Designing a minibinder against a bacterial ester cyclase

The target is a bacterial ester cyclase: MSADDNKALVRRYIQEVWDKKNSAACDEFLASNNQRHLSPNATPLNREGQKQRLAGIRSAFPDISLTLEEIIAEGDRVAFRSTIRGTHQKIFLGIAPTGRQVTVSLLDIVRVENSRFVEHWGGPDFLDWLRQLGAVVSASQE

The starting binder is: DELRVKIIEQEGNDYYVLIREGDDVTEARIRVYGDPKRVEIDGTEYYVTAYQDKDDLFFIFSNPEDKELYVVVVPLR

A model of the two together, with the target as the first chain:
């Protein structure tokens, strides 16, 4: 697929999953064995794991929305910068609802095969997200 | 006193940690992206979750009784 085709796939993914608030649409865009690398030392999430992650986020932030800010592609890879916005209304990662509004930057790279995502790196600026929820942040020292 | 976390051992998404607050220390097994784990330290009960972002592990401590939220960042490298 061309780089333009791969960018179009990412735009449709955002439209169907985020704009239409339909996590089940992930079945159309993610390979079943998609590998979402959230950390170098942890088992990547497959499609079902990613769907569960998105469902948890949507449950906690029912009004969540994603704005695509920039998108570039080369070969089988697409990099995109996005902004999510939402209001914390239900439990999120063990955190009781705060009622706070968040605006969080994301950077993502996906690898595309056969018109589906097969690998995914990056995500939200998670520390900033937690700080916007009112977290007091420290670094642990030995 | 500030919450501190030291990683003792990792097995997949499970992290065995020492949690310290002042002179009080407790051990816990925290699964990254898992359900909250109840941990009591110095008479305070926290719900603890972990989330990894890039090369950092974030331990999220919430105390709903006092409406407190603490995040301890532990680099993995």
């Amino acid at each position: 697929m061309s780089a333009d085709d791969n960018k179009a796939l990412v735009r449709r993914y955002i439209q169907e999953v985020w704009d239409k608030k339909n996590s089940a649409a992930c079945d159309e865009f993610l390979a079943s064995n998609n590998q979402r690398h959230l950390s170098p030392n942890a088992t990547p999430l497959n499609r079902e794991g990613q769907k569960q992650r998105l469902a948890g986020i949507r449950s906690a932030f029912p009004d969540i929305s994603l704005t695509l800010e920039e998108i570039i592609a080369e070969g089988d890879r697409v990099a995109f910068r996005s902004t999510i916005r939402g209001t914390h209304q239900k439990i999120f990662l063990g955190i009781a609802p705060t009622g706070r509004q968040v605006t969080v930057s994301l950077l993502d790279i996906v690898r595309v095969e056969n018109s589906r995502f097969v690998e995914h790196w990056g995500g939200p600026d998670f520390l900033d997200w937690l700080r916007q929820l009112g977290a007091v942040v420290s670094a642990s020292q030995e | 006193d500030e919450l501190r976390v030291k990683i003792i051992e990792q097995e997949g998404n499970d992290y065995y940690v020492l949690i310290r607050e002042g002179d009080d220390v407790t051990e816990a097994r925290i699964r990254v992206y898992g359900d909250p784990k109840r941990v009591e330290i110095d008479g305070t009960e926290y719900y603890v979750t972990a989330y990894q972002d890039k090369d950092d592990l974030f331990f999220i401590f919430s105390n709903p009784e006092d409406k407190e939220l603490y995040v301890v960042v532990v680099p993995l490298r």

All structures and outcomes here are computed predictions, and none has been tested by experiment.

Q: What happens when the starting binder takes the mutations S62N and Y70A?

A: The design ranks far worse. In the starting binder, S62 hydrogen bonds to the backbone of target G94, and Y70 rests against target V136. The mutant cannot be placed reliably on the target, so its contacts cannot show which change is responsible. The starting binder remains the running best.

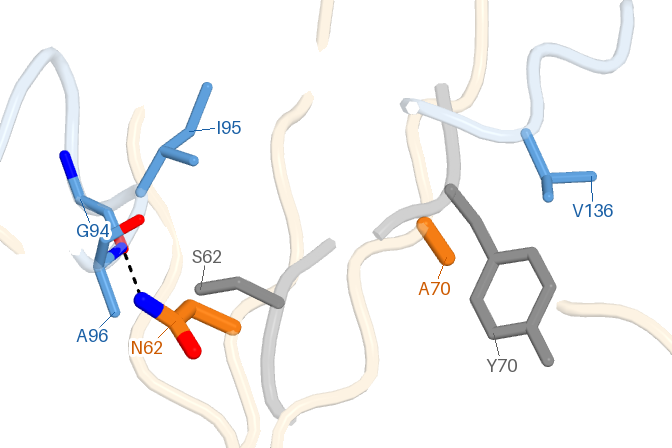
S62N and Y70A near target G94, I95, A96 and V136, with old side chains in gray, new ones in orange and target residues in blue. In every panel, a dashed line is a polar contact in that particular model; the description keeps to bonds found in a majority of the models.

Q: How do the loop mutations E2P and N13G fare?

A: The ranking is about the same. Binder E2 loses its contact with target S138, and position 13 no longer grazes target T43, suggesting that neither contact contributes much. Neither mutation is kept.

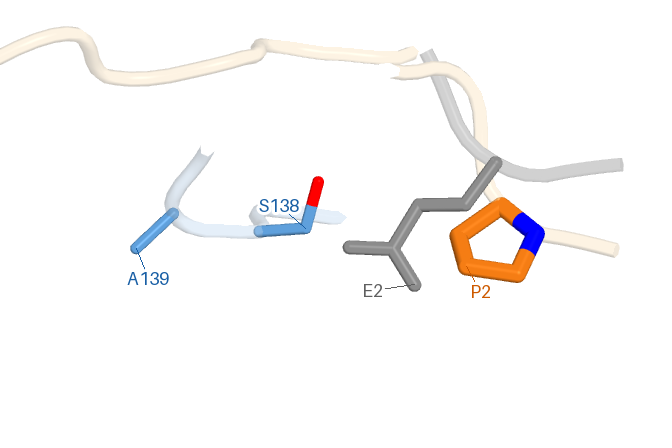
E2P beside target S138 and A139.

Q: What about Q52V in strand 5, with K54G in the following loop?

A: The modelled interface improves. V52 gives up glutamine's hydrogen bond to target S39 but still lies against that residue. Where K54 only brushes target L38, S39 and P40, G54 makes a backbone-to-backbone hydrogen bond with L38, and its backbone also bonds to S39 and N41. Binder L76 gains contact with target N41.

Glycine can adopt backbone shapes that other residues find difficult, which may let this loop fit closer to the target, although its effect is not separated from that of Q52V. Both mutations enter the running best.

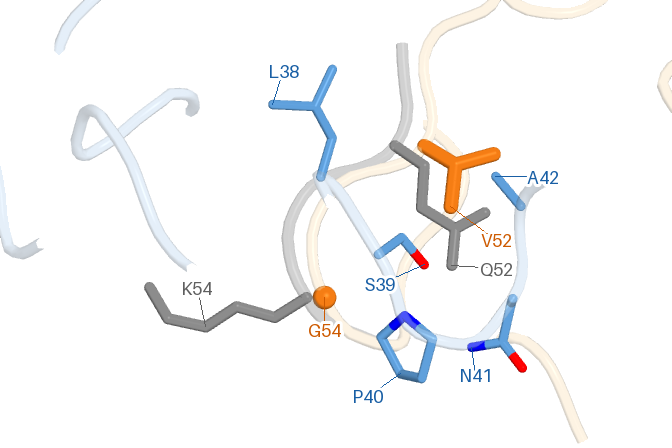
Q52V and K54G along the target loop from L38 to A42.

Q: What comes of S62W and L69R, in strands 6 and 7?

A: This design is predicted to bind far worse, and no dependable pose emerges. In the running best, L69 sits among target I95, L133 and A135 while pairing its backbone with V136. A charged arginine probably suits that nonpolar patch poorly, and tryptophan may be too bulky where serine meets target G94. Both are discarded.

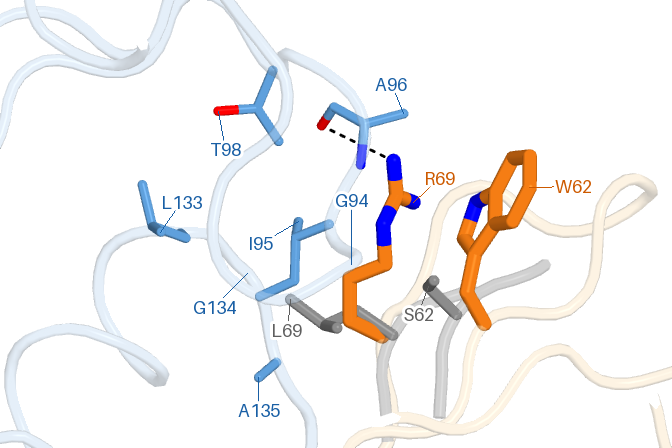
S62W and L69R near target G94, I95, L133 and A135.

Q: How does the binder respond to E2A and R4K near its N terminus?

A: The modelled interface holds about level. A2 loses glutamate's hydrogen bond and packing with target S138. K4 only skims target S140, whereas R4 forms a salt bridge with target E142. These contacts appear dispensable, and the running best is unchanged.

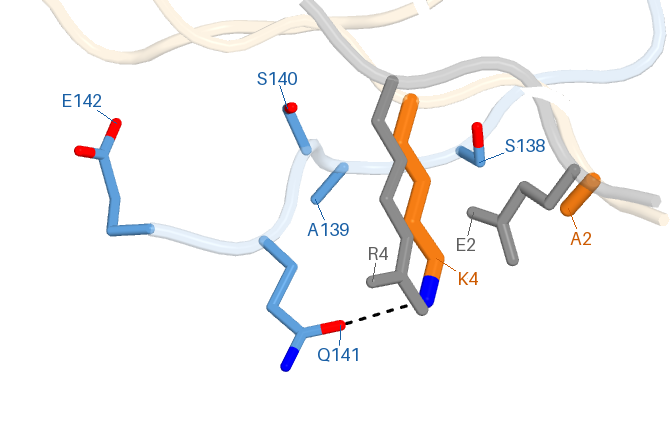
E2A and R4K beside target S138, S140 and E142.

Q: And E2Q together with L76V?

A: Predicted binding is about the same. Q2 still touches target S138 without the hydrogen bond, and V76, in the binder's C-terminal loop, meets target N41 as leucine does. Neither is carried forward.

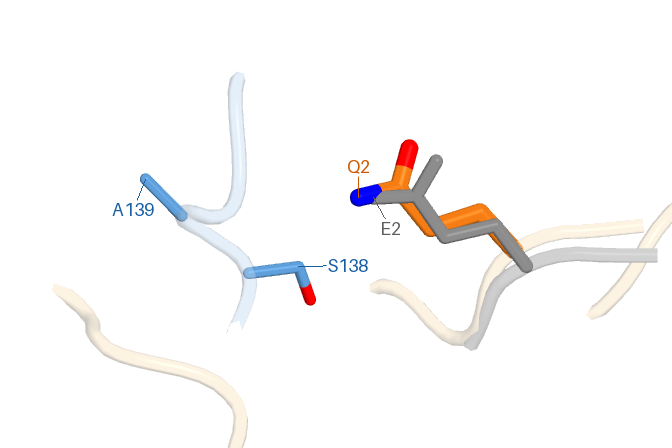
E2Q next to target S138 and A139.

Q: What is the effect of P36T with S62E?

A: The modelled interface deteriorates. Loop residue T36 keeps proline's contact with target G94. E62 loses serine's hydrogen bond to the G94 backbone, instead lying against target I95 and A96 and bonding to the A96 backbone. Binder N13 also gains a bond to the backbone of target T43, and binder V71 reaches target V137. The additions may not make up for losing serine's fit, though removing the proline could also cost something. The pair is dropped.

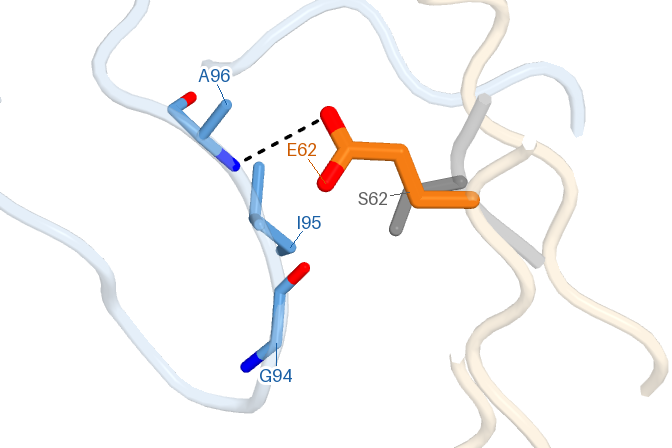
S62E beside target G94, I95 and A96.

Q: Where does a design with S62Q and Y70H land?

A: It ranks far worse and is set aside. Like glutamate, Q62 shifts from target G94 to I95 and A96. H70 retains little of tyrosine's contact with target V136, and binder L69 loses target L133, although binder V71 gains target V137. Looser packing at this end of strand 7 may add to the cost of replacing serine.

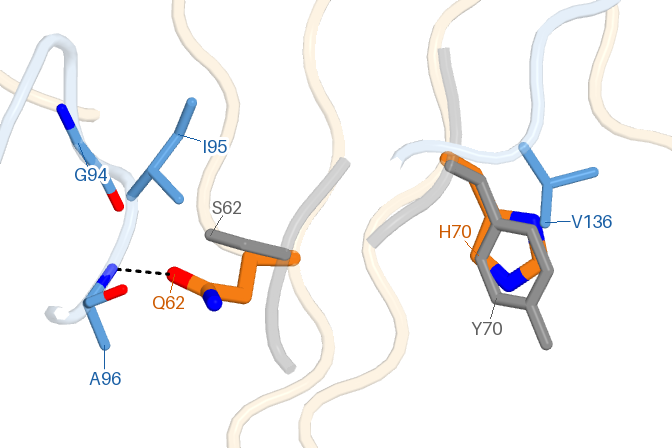
S62Q and Y70H with target G94, I95, A96 and V136.

Q: What do R4I and V71I do?

A: The modelled interface deteriorates sharply, leaving the binder's position uncertain. V71 normally lies against target L130 and A135, with its backbone bonded to V136 and S138. There may be no room for an extra methyl group in this strand pairing, but R4I also removes the charge that pairs with target E142, so the cause is unresolved. The running best stands.

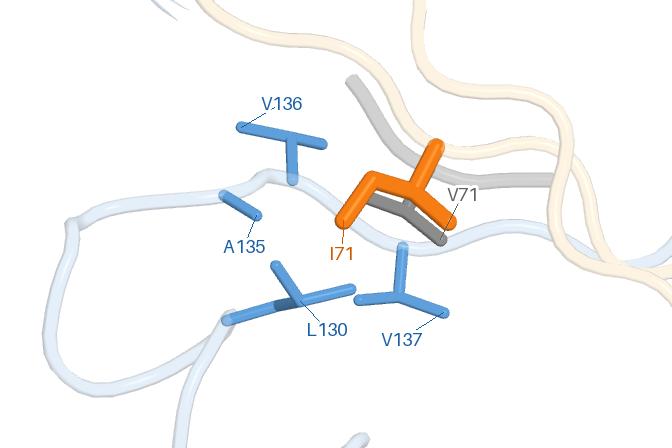
V71I among target L130, A135, V136 and V137.

Q: How about E2D with L69E?

A: The design ranks far worse, has no reliable pose and is not kept. Since other changes at binder position 2 are tolerated, L69E is the likelier cause. Like arginine earlier, glutamate would bring a charge to the nonpolar patch of target I95, L133 and A135.

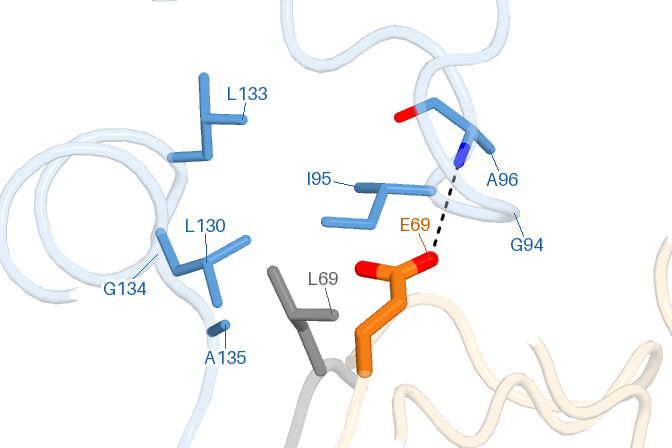
L69E near target I95, L130, L133 and A135.

Q: What follows from D55P in a loop and V72I in strand 7?

A: The ranking hardly moves. P55 loses aspartate's hydrogen bond to target N41, while I72 preserves the contact with target S140. Binder P64 and V71 pick up target A96 and V137 respectively, and binder E2 leaves target S138. These shifts may be minor or may cancel, and the running best stays as it is.

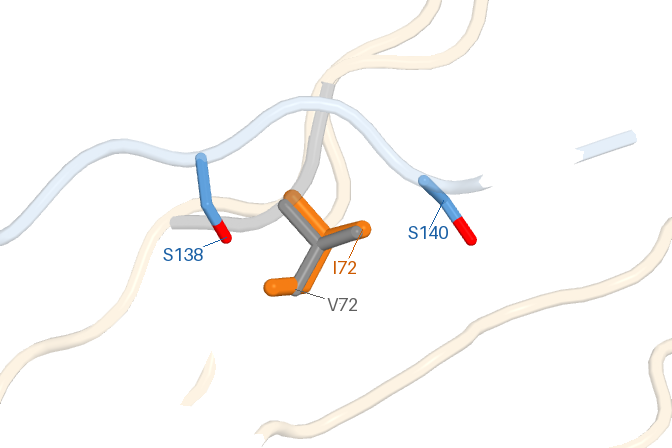
V72I beside target S138 and S140.

Q: How does the combination of S62M and V73L compare?

A: It is predicted to bind worse. L73 keeps the backbone bonds to target S138 and S140 and adds packing against L127 and V137, the latter also reached by binder V71. However, M62 makes no lasting contact, binder P36 loses target G94, and binder I60 loses target L93. A weaker hold on that target loop plausibly outweighs the gains, and neither mutation is retained.

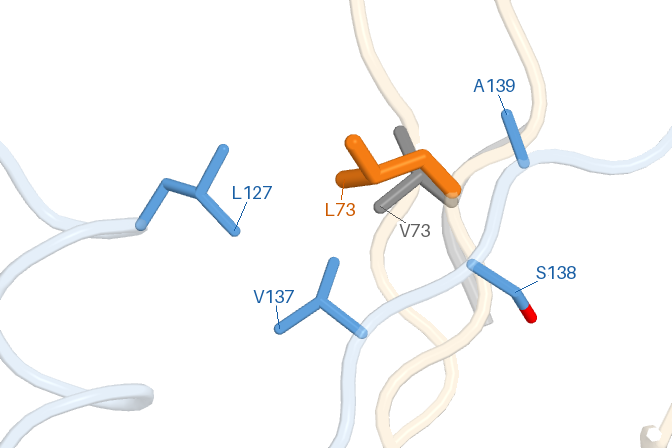
V73L with target L127, V137, S138 and A139.

Q: What if the binder carries I60V and L76Y?

A: The design ranks worse. From strand 6, I60 reaches target L93, I95, F126 and L130, but the shorter valine reaches only I95. Y76 still touches target N41. Also lost are binder Y51's hydrogen bond to target R53, binder D53's packing with target F126 and binder E2's with target S138. An underfilled hydrophobic centre is the likely explanation, so I60 and L76 stay.

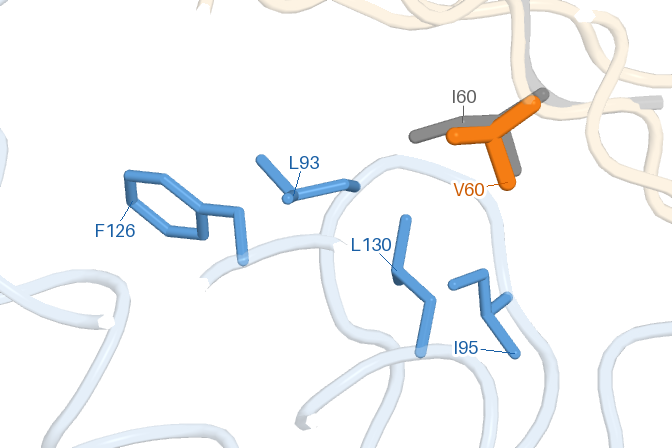
I60V facing target L93, I95, F126 and L130.

Q: What happens with Y51R and L76V?

A: The modelled interface deteriorates. In strand 5, R51 still lies against target L93 and F126 but loses tyrosine's hydrogen bond to target R53. V76 drifts from target N41, and binder G54 loses its backbone bond to target L38. Because L76V is tolerated in an earlier design, suspicion falls on placing a positive charge beside the target's arginine. Both are rejected.

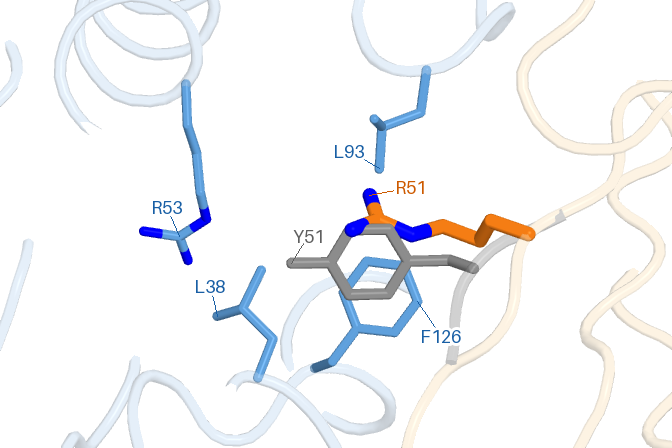
Y51R among target L38, R53, L93 and F126.

Q: How do R4L and V71N turn out?

A: Predicted binding is far worse, with no trustworthy placement, and the running best is unchanged. Polar asparagine would be a poor match for target L130 and A135. As with V71I, though, binder R4 becomes hydrophobic at the same time and can no longer form its salt bridge to target E142, so position 71 cannot take all the blame with certainty.

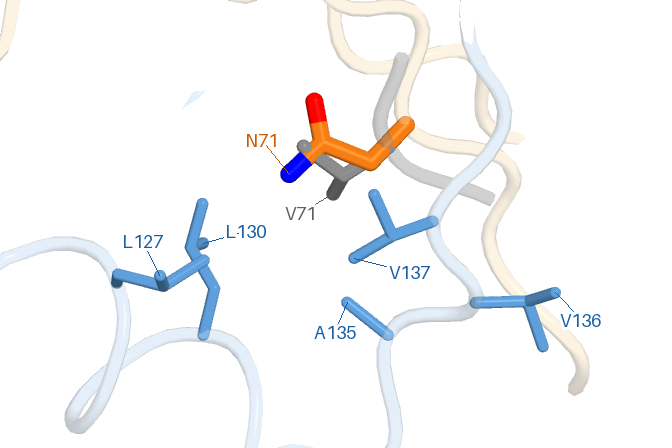
V71N near target L127, L130, A135 and V137.

Q: What is the result of N13D with Y51E?

A: The design is predicted to bind better. E51 forms a salt bridge with target R53 in place of tyrosine's hydrogen bond and keeps the packing against target L93 and F126. D13 turns a glancing contact with target T43 into hydrogen bonds to its backbone and side chain, and binder Y33 gains target L45.

The opposite outcomes with arginine and glutamate at position 51 suggest that complementing the charge of target R53 helps, though D13 may share the credit. This becomes the running best.

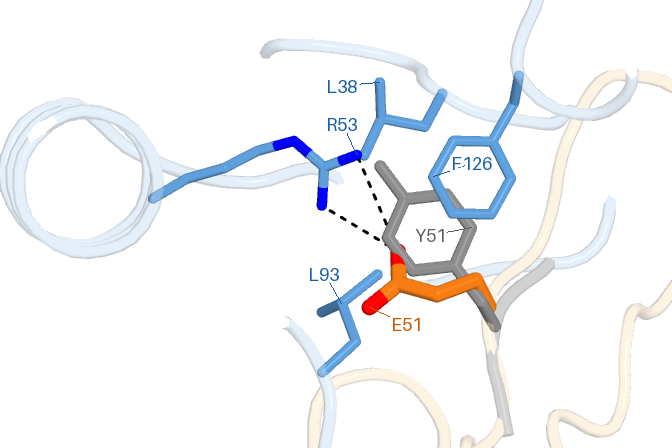
Y51E among target L38, R53, L93 and F126.

Q: What do D53Y in strand 5 and P75V in strand 7 bring?

A: The design ranks far worse, and its pose is too uncertain to read. Beforehand, binder D53 rests on target F126, while P75 only brushes target S140 and Q141. Tyrosine may crowd its site, or the proline may help shape the strand's end. Neither mutation is adopted.

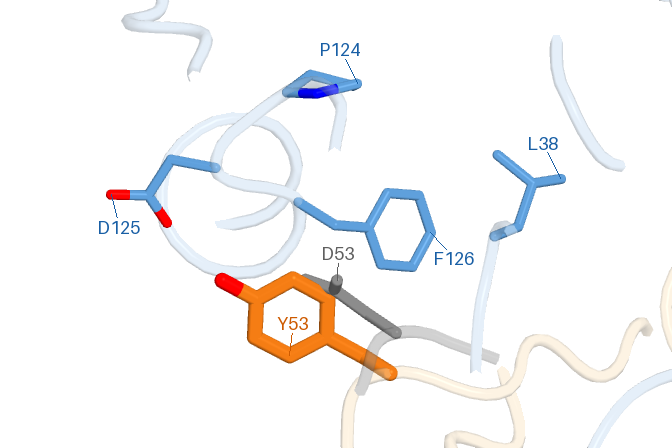
Binder D53Y near target L38, P124, D125 and F126.

Q: And Q10R with D53H?

A: The modelled interface improves greatly. Binder H53 keeps the contact with target F126, adds packing against target L38 and hydrogen bonds to target R53. In strand 1, R10 bonds to the backbone of target N41, which glutamine scarcely reaches. The gain comes despite binder Y33 losing target L45 and binder V52 losing target A42.

Histidine offers a ring that can both pack and hydrogen bond, and it is smaller than tyrosine, which may explain the fit. Its contribution is not isolated from that of R10, and both join the running best.

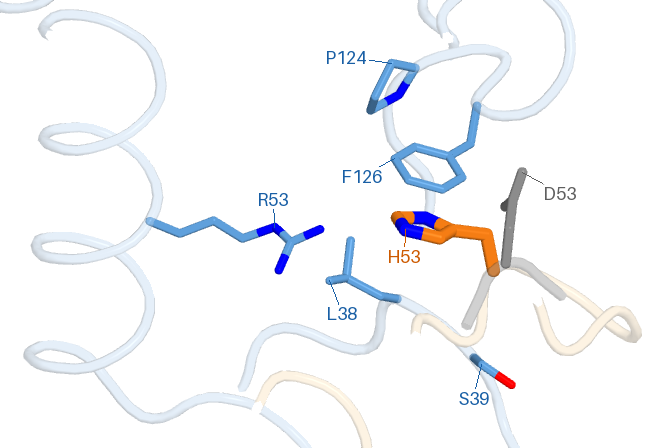
Binder D53H with target L38, S39, R53 and F126.

Q: What about R4K and R77N, at opposite ends of the binder chain?

A: The design ranks about the same. In the running best, neither arginine holds a steady contact with the target. K4 just grazes target S140 and N77 stays unengaged, so little changes and neither is kept.

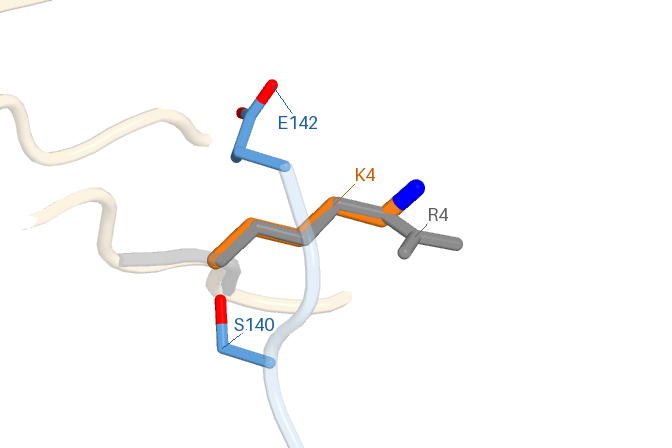
R4K beside target S140 and E142.

The best design overall carries Q10R, N13D, Y51E, Q52V, D53H and K54G. It ranks far better than the start, and its interface is predicted with confidence.

Its sequence is: DELRVKIIEREGDDYYVLIREGDDVTEARIRVYGDPKRVEIDGTEYYVTAEVHGDDLFFIFSNPEDKELYVVVVPLR

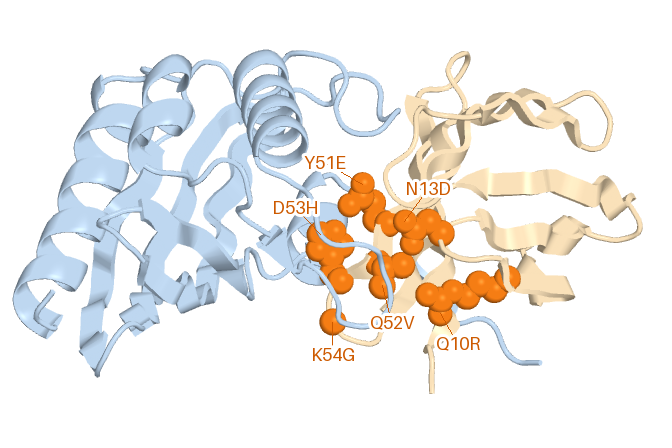
The final complex, with the target in pale blue, the binder in pale orange and side chains that differ from the start as orange spheres.

Against this target, the predictions favor a binder strand whose backbone at L69, V71 and V73 pairs with target V136, S138 and S140. Alongside it, nonpolar binder residues F58, I60, L69 and V71 cover the patch formed by target L93, I95, F126, L127, L130, L133 and A135. A small serine at binder position 62 bonds to the backbone of target G94, and every design replacing it ranks worse, though always with a second mutation present.

Around that core, the predictions favor an acidic residue at binder position 51 and histidine at 53, both facing target R53, and valine at 52 and glycine at 54 against target L38 and S39. Binder R10 and D13 supply hydrogen bonds to target N41 and T43. These gains come in pairs, so individual credit remains an inference. Binder position 2 tolerates several side chains, and position 4 accepts lysine. The predictions argue against designs with a charge at binder position 69, a larger residue at 62, valine at 60, arginine at 51 or tyrosine at 53, and against replacing V71 while making position 4 hydrophobic.